The target was Cys-tRNA(Pro)/Cys-tRNA(Cys) deacylase from Alphaproteobacteria: MSKTTRATQTLQQAGISFSVHAYEYDPNAERIGLQAAEAMGADPSSVLKTLMVLVDNKPACVILPSDQEVNLKKLASILGGKAAQMMKPTDAERVTGYHVGGISPFGQKKCVPTVLEQSAFEHTQVFMNGGQRGLQVKLDPHAAAAVLDAKVAGVI

The starting binder was an 85-residue minibinder: SREKERKKKEFAREVARRFGLTLDQAEQIVLVFGLSVAKAVREGLSEEELKRGIEEYLRVKYPLTEEEVKEIARLAIEFFEKLRQ

Backbone model:
Amino acid sequence: MSKTTRATQTLQQAGISFSVHAYEYDPNAERIGLQAAEAMGADPSSVLKTLMVLVDNKPACVILPSDQEVNLKKLASILGGKAAQMMKPTDAERVTGYHVGGISPFGQKKCVPTVLEQSAFEHTQVFMNGGQRGLQVKLDPHAAAAVLDAKVAGVI
Amino acid sequence: SREKERKKKEFAREVARRFGLTLDQAEQIVLVFGLSVAKAVREGLSEEELKRGIEEYLRVKYPLTEEEVKEIARLAIEFFEKLRQ
Repeated sequence: MSKTTRATQTLQQAGISFSVHAYEYDPNAERIGLQAAEAMGADPSSVLKTLMVLVDNKPACVILPSDQEVNLKKLASILGGKAAQMMKPTDAERVTGYHVGGISPFGQKKCVPTVLEQSAFEHTQVFMNGGQRGLQVKLDPHAAAAVLDAKVAGVI
Repeated sequence: SREKERKKKEFAREVARRFGLTLDQAEQIVLVFGLSVAKAVREGLSEEELKRGIEEYLRVKYPLTEEEVKEIARLAIEFFEKLRQ
């Protein structure tokens, strides 16, 4: 019953079309980064992961296919910085107001610069974290980029 | 190619000037439009299917009137059609 999160509320308030997809989350999965795609039978390139990073010690968000790795050097450059590193999990939870495994780019507690990997636009719709473990939202990457005020760039 | 990137930058500057956008905003529009056109060509999408996503993106993200949204979409389709030659 409780499939409402800050992420789904943000999308609803923006008035864009999206659907909610649930899967059984396994914290012990062999390939934690790919379990959503496997569970939903979705193309891994269309299932995006949300990573919290520091660019010159300032929080930022990057969104990219679950089957890819972020290029931290490119990310830093895209955001006008010199260096980027992954944010510690506890800091990511504090900054975003979400729990690890359920971090959505939508409805984060603090607004941070956000980058969406450009290959997301190869798909009519993409999956993104819905703000809770085992919850995904499916939507048009154009709408996602607009709602997030995201910079679109190549970060792989 | 270097020539295509130069033409995209020139187009972005024209979009920025004509519609009161920053150069950064216009460059993002040109990038997103180009990605969307490439997908539409690859998948055989209709012009209406292509426009739906792009126009909503413009409408939500930028301070543009409906007329400006439609005009940018028209200009960008024309630009990318010529760029493919």

The site combined the target's helical Gln118, Phe121, Glu122, His142, Ala145 and Ala146, a strand carrying Lys151 and Val152, and loop residues including His123, Thr124 and Asp149. The binder met it with Gln28, Leu31, Val32, Leu35, Ser36 and Lys39 from its second helix, and Tyr57, Val60 and Lys61 from its third.

All structures and rankings here were computed, and none was tested by experiment. Each round changed the template, the best design up to that point, and was judged against it.

## Round 1: Gly53

G53R, in the binder's third helix, ranked far lower than the template. Glycine had only grazed the target's Asp140 and His142. Arginine formed a salt bridge with Asp140 and packed on His142, but the binder's Tyr57 lost contact with Ala145. The long side chain may have crowded a close approach, at a cost the new charge pair could not repay.

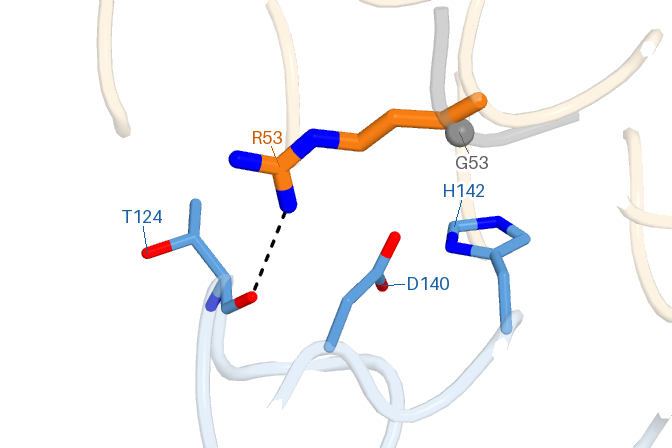
G53R near the target's Thr124, Asp140 and His142, with the old side chain in gray, the new one in orange and target residues in blue. Throughout, dashed lines are the polar contacts of just the one model drawn; the text counts only contacts that most of the models share.

## Round 2: Arg42

R42F, in the second helix, was disfavored by the calculation. Arginine had brushed the target's Glu122, whereas phenylalanine made no lasting contact. Even a loosely placed positive charge may have suited this acidic neighbor better than an aromatic ring.

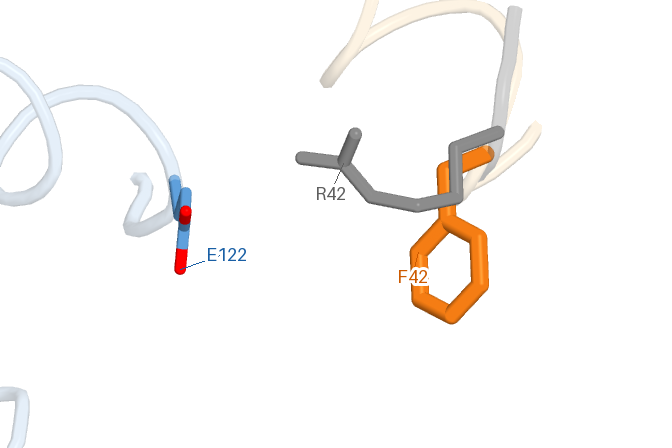
R42F beside the target's Glu122.

## Round 3: Gln28

With Q28L, the design ranked much lower. Glutamine had lain against the target's Lys151 and Val152 and hydrogen-bonded to the Val152 backbone. The variant could not be placed reliably on the target. Leucine has no polar side-chain atoms, so losing that bond was a plausible cause.

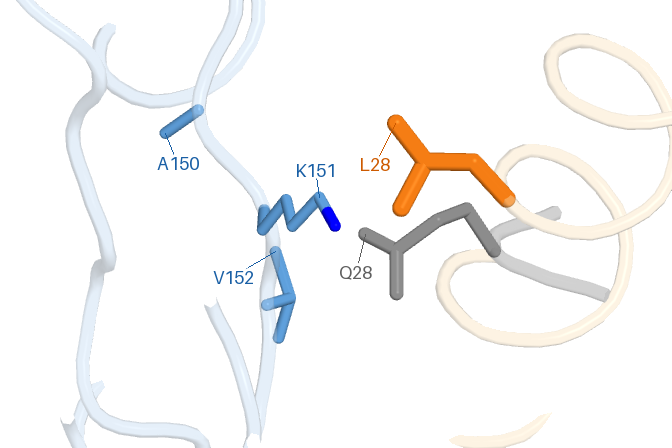
Q28L with the target's Ala150, Lys151 and Val152.

## Round 4: Leu35

L35N was strongly disfavored. Leucine had packed against the target's Gln118 and Phe121, and with asparagine the calculation found no trustworthy binding arrangement. A small polar amide was probably a poor replacement for a hydrocarbon covering an aromatic ring.

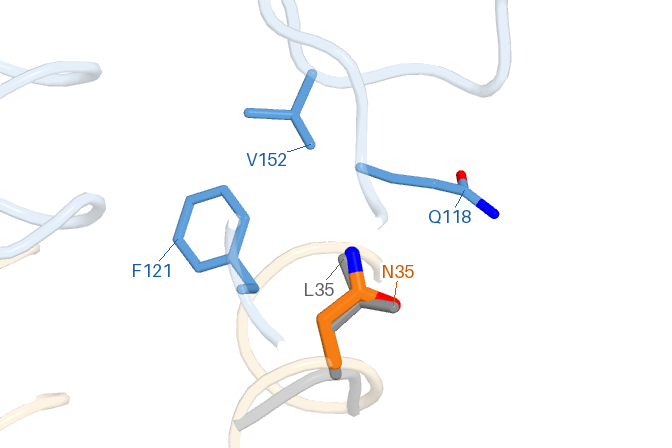
L35N, laid onto the earlier design's pose, with the target's Gln118, Phe121 and Val152.

## Round 5: Glu43

E43F lowered the ranking. Both side chains, on the second helix, made only glancing contact with the target's Glu122 and Thr124, so the ring added no real packing. Meanwhile the binder's Lys39, one turn away, lost its hydrogen bond to Thr124, which may explain the decline.

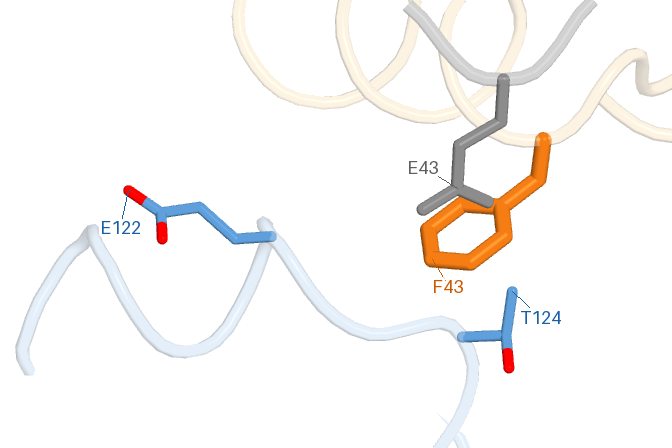
E43F near the target's Glu122 and Thr124.

## Round 6: Lys39

K39H ranked higher and became the template. Lysine had rested on the target's Glu122, His123 and Thr124, hydrogen-bonding to Thr124. Histidine kept that bond and the packing on Glu122 and His123, and added hydrogen bonds to the backbones of Glu122 and Thr124. Its compact ring, able to donate and accept, seemed to fit this loop well. The gain came even though the binder's Glu56 now lay near the similarly charged Asp140 of the target.

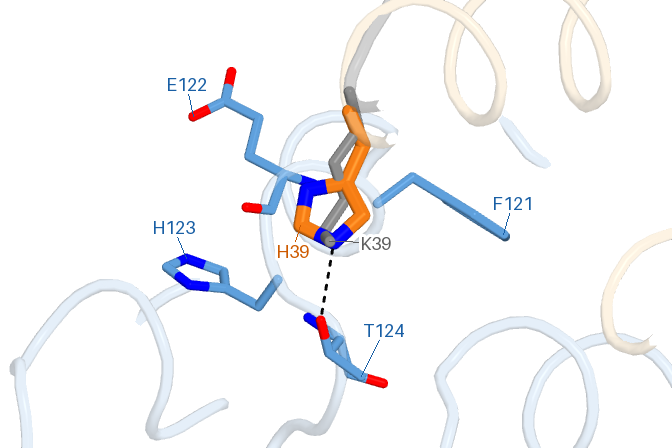
K39H with the target's Phe121, Glu122, His123 and Thr124.

## Round 7: Leu35

The calculation found L35F heavily disfavored. Phenylalanine kept leucine's contact with the target's Gln118 but exchanged Phe121 for Glu122. The binder's Glu56 no longer sat near Asp140, yet this did not rescue the design. Being hydrophobic was evidently not enough at position 35, where shape seemed to matter too.

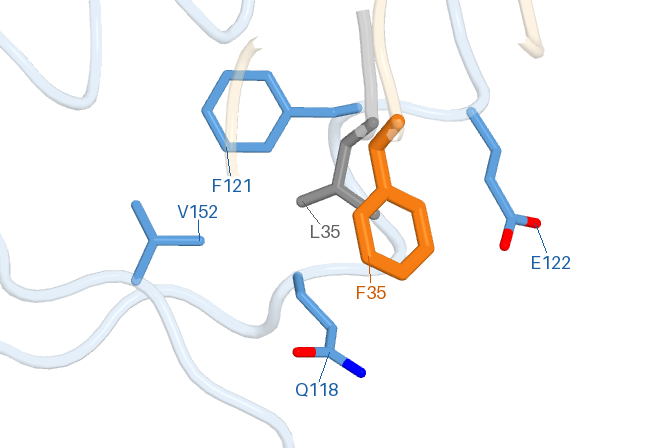
L35F among the target's Gln118, Phe121, Glu122 and Val152.

## Round 8: His39

H39R ranked below the template. Arginine packed along the target's Glu122, His123 and Thr124 and bonded to Thr124, much as lysine had, but lacked histidine's backbone hydrogen bonds. The binder's Arg42 picked up a bond to the Glu122 backbone and Glu56 left Asp140, without making up the difference. Hydrogen-bond geometry appeared to count for more here than positive charge.

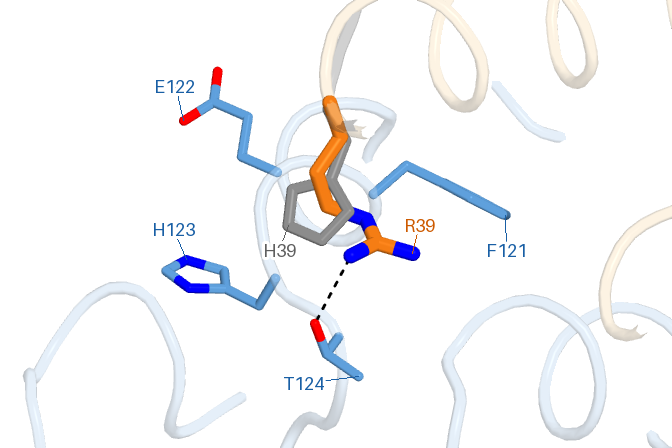
H39R with the target's Phe121, Glu122, His123 and Thr124.

## Round 9: Leu35

L35Q sent the ranking sharply down. Glutamine scarcely reached the target's Gln118 and Phe121, where leucine had packed, and relief of the Glu56 repulsion again failed to compensate. Together with asparagine and phenylalanine, it suggested a need for a branched aliphatic side chain of leucine's size.

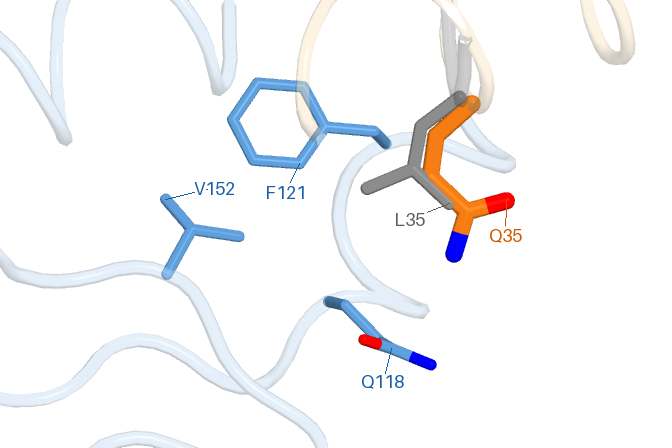
L35Q with the target's Gln118, Phe121 and Val152.

## Round 10: Glu56

E56L, in the third helix, was favored by the calculation and joined K39H in the template. Glutamate had placed its negative charge near the target's Asp140, while leucine packed on Ala143. The mutation removed a likely repulsion and added a nonpolar contact, and either or both could have produced the gain.

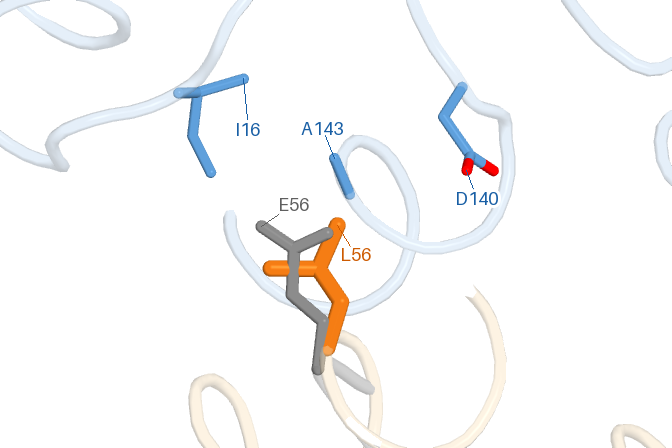
E56L near the target's Ile16, Asp140 and Ala143.

## Round 11: Ile54

I54A left the ranking essentially unchanged, and the template stood. Isoleucine and alanine alike, on the third helix, only skimmed the target's His142, so trimming the side chain gave up little at the interface.

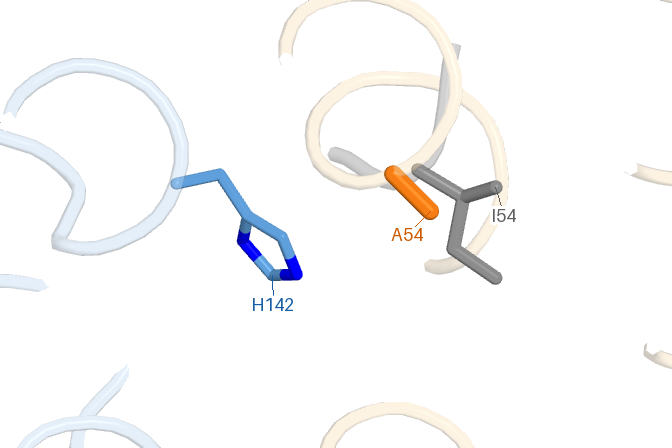
I54A beside the target's His142.

## Round 12: Leu23

L23R ranked about level with the template and was not kept. Neither side chain at this second-helix position held a contact with the target, which probably explains why even a new charge made little difference.

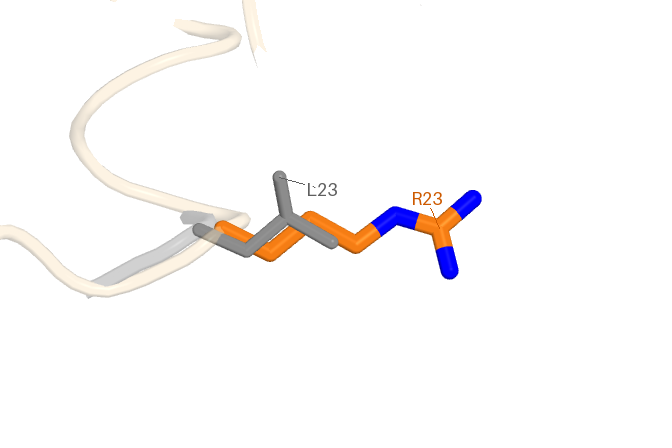
L23R, with no target residue close enough to be drawn.

## Round 13: Ile54

I54M was neither favored nor disfavored, and was not carried forward. Methionine, like isoleucine, hardly met the target's His142. The binder's Lys61 gained a hydrogen bond to the Ala150 backbone, with no evident benefit. Position 54 seemed indifferent to the size of the nonpolar side chains tried.

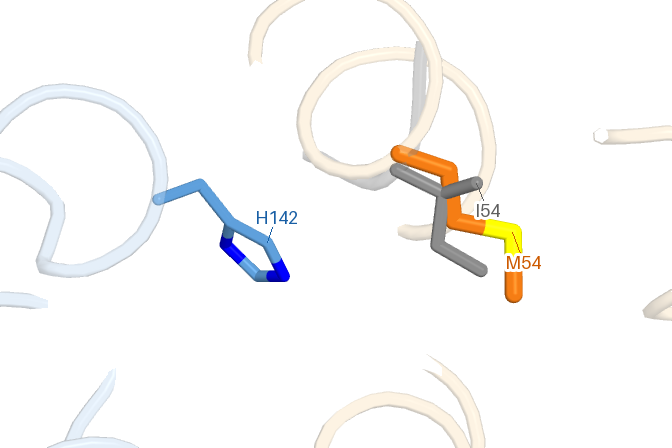
I54M beside the target's His142.

## Round 14: Tyr57

Y57R ranked far below the template. Tyrosine had packed on the target's His142 and Ala145, and arginine retained only His142. A broad, rigid ring probably covered this helical surface better than a flexible, charged chain. G53R had also lost the Ala145 contact and fallen steeply, hinting that it mattered.

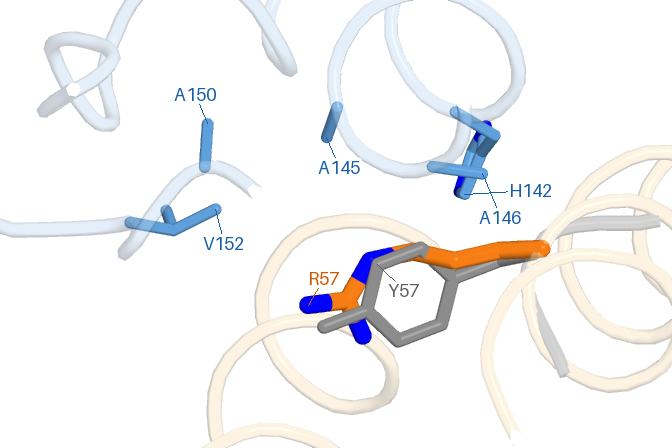
Y57R with the target's His142, Ala145, Ala146, Ala150 and Val152.

## Round 15: Gln28

Q28I was disfavored by a wide margin. Glutamine's packing on the target's Lys151 and Val152 and its backbone hydrogen bond gave way to a complex that could not be modelled with confidence. Isoleucine thus behaved like leucine, strengthening the inference that this strand needed a polar partner.

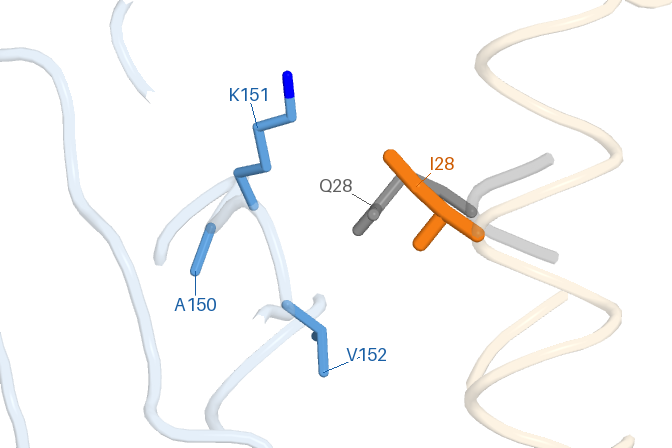
Q28I with the target's Ala150, Lys151 and Val152.

## Round 16: His39

After H39I, the design ranked lower. Isoleucine packed only on the target's Glu122, giving up His123 and all of histidine's hydrogen bonds. As with H39R, the binder's Arg42 bonded to the Glu122 backbone without restoring the ranking. Lysine, arginine and isoleucine all lacked histidine's bonds to the backbone, the likeliest source of its advantage.

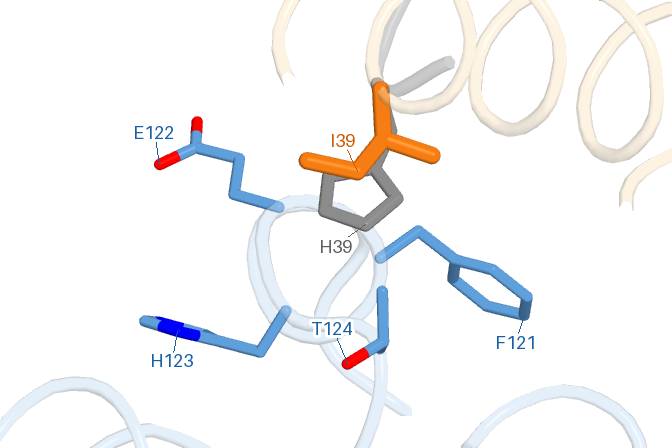
H39I with the target's Phe121, Glu122, His123 and Thr124.

## Round 17: Ser36

S36M brought a large drop in rank. Serine had hydrogen-bonded to the target's His142, and the methionine variant had no dependable position on the target. The lost hydroxyl, the added bulk or both could have been responsible.

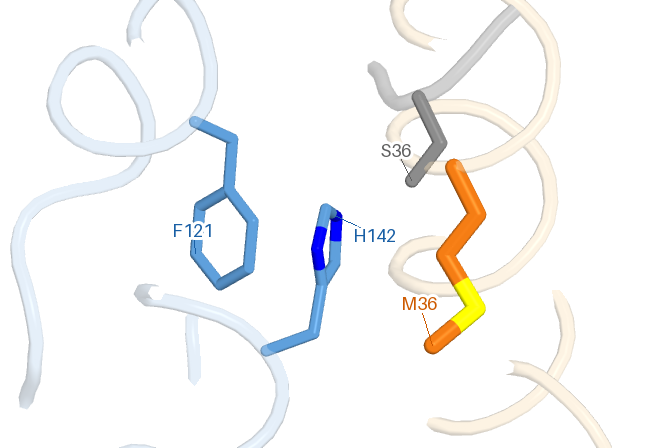
S36M near the target's Phe121 and His142.

## Round 18: Lys61

K61E was disfavored. Lysine had packed on the target's Ala146 and formed a salt bridge with Asp149. Glutamate packed on both, and the binder's Tyr57 gained contact with Ala146, but the salt bridge became a pairing of negative charges. With packing preserved, the charge reversal was the likely cause.

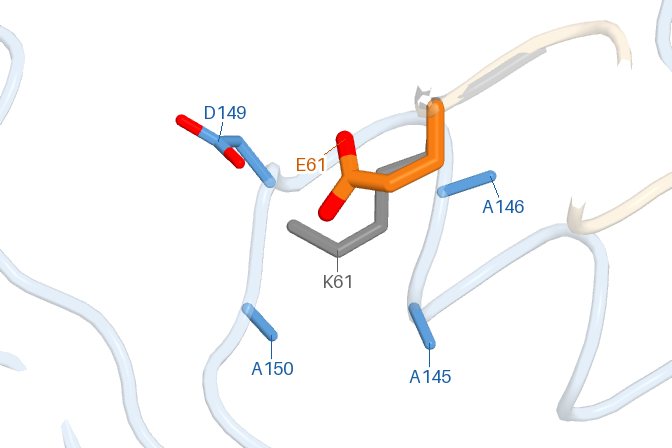
K61E with the target's Ala145, Ala146, Asp149 and Ala150.

## The resulting design

The best design carried K39H and E56L. It ranked far higher than the starting binder, and its interface was predicted with confidence.

Its sequence was: SREKERKKKEFAREVARRFGLTLDQAEQIVLVFGLSVAHAVREGLSEEELKRGIELYLRVKYPLTEEEVKEIARLAIEFFEKLRQ

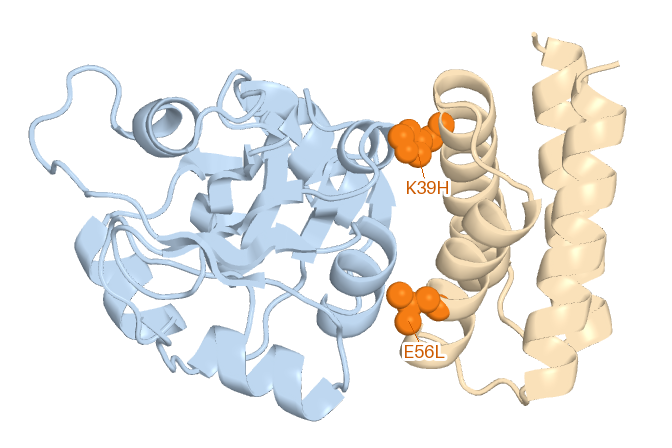
The whole final complex, with the target in pale blue, the binder in pale orange and the side chains changed by K39H and E56L as orange spheres.

## What this target wanted from a binder

The predictions favored a well-fitted nonpolar center. The binder's Leu35 lay on the target's Gln118 and Phe121, Tyr57 covered His142 and Ala145, and Leu56 reached Ala143. Leu31 and Val32 on Val152, Val32 on Phe121, and Val60 on Ala146 and Val147 completed the packing, though these positions were never varied.

Around that center, the calculation preferred specific polar partners: Gln28 for the Val152 backbone, a small Ser36 for His142, His39 for the stretch from Glu122 to Thr124, and a positive Lys61 for Asp149.

It disfavored nonpolar replacements at binder positions 28, 36 and 39, amides or an aromatic ring at 35, arginine at 39, 53 or 57, and phenylalanine at the peripheral positions 42 and 43. Negative charges facing the target's Asp140 or Asp149 also ranked lower, while positions 23 and 54 tolerated the changes tried. Overall, the predictions favored removing repulsion and adding hydrogen bonds only where the central packing stayed intact.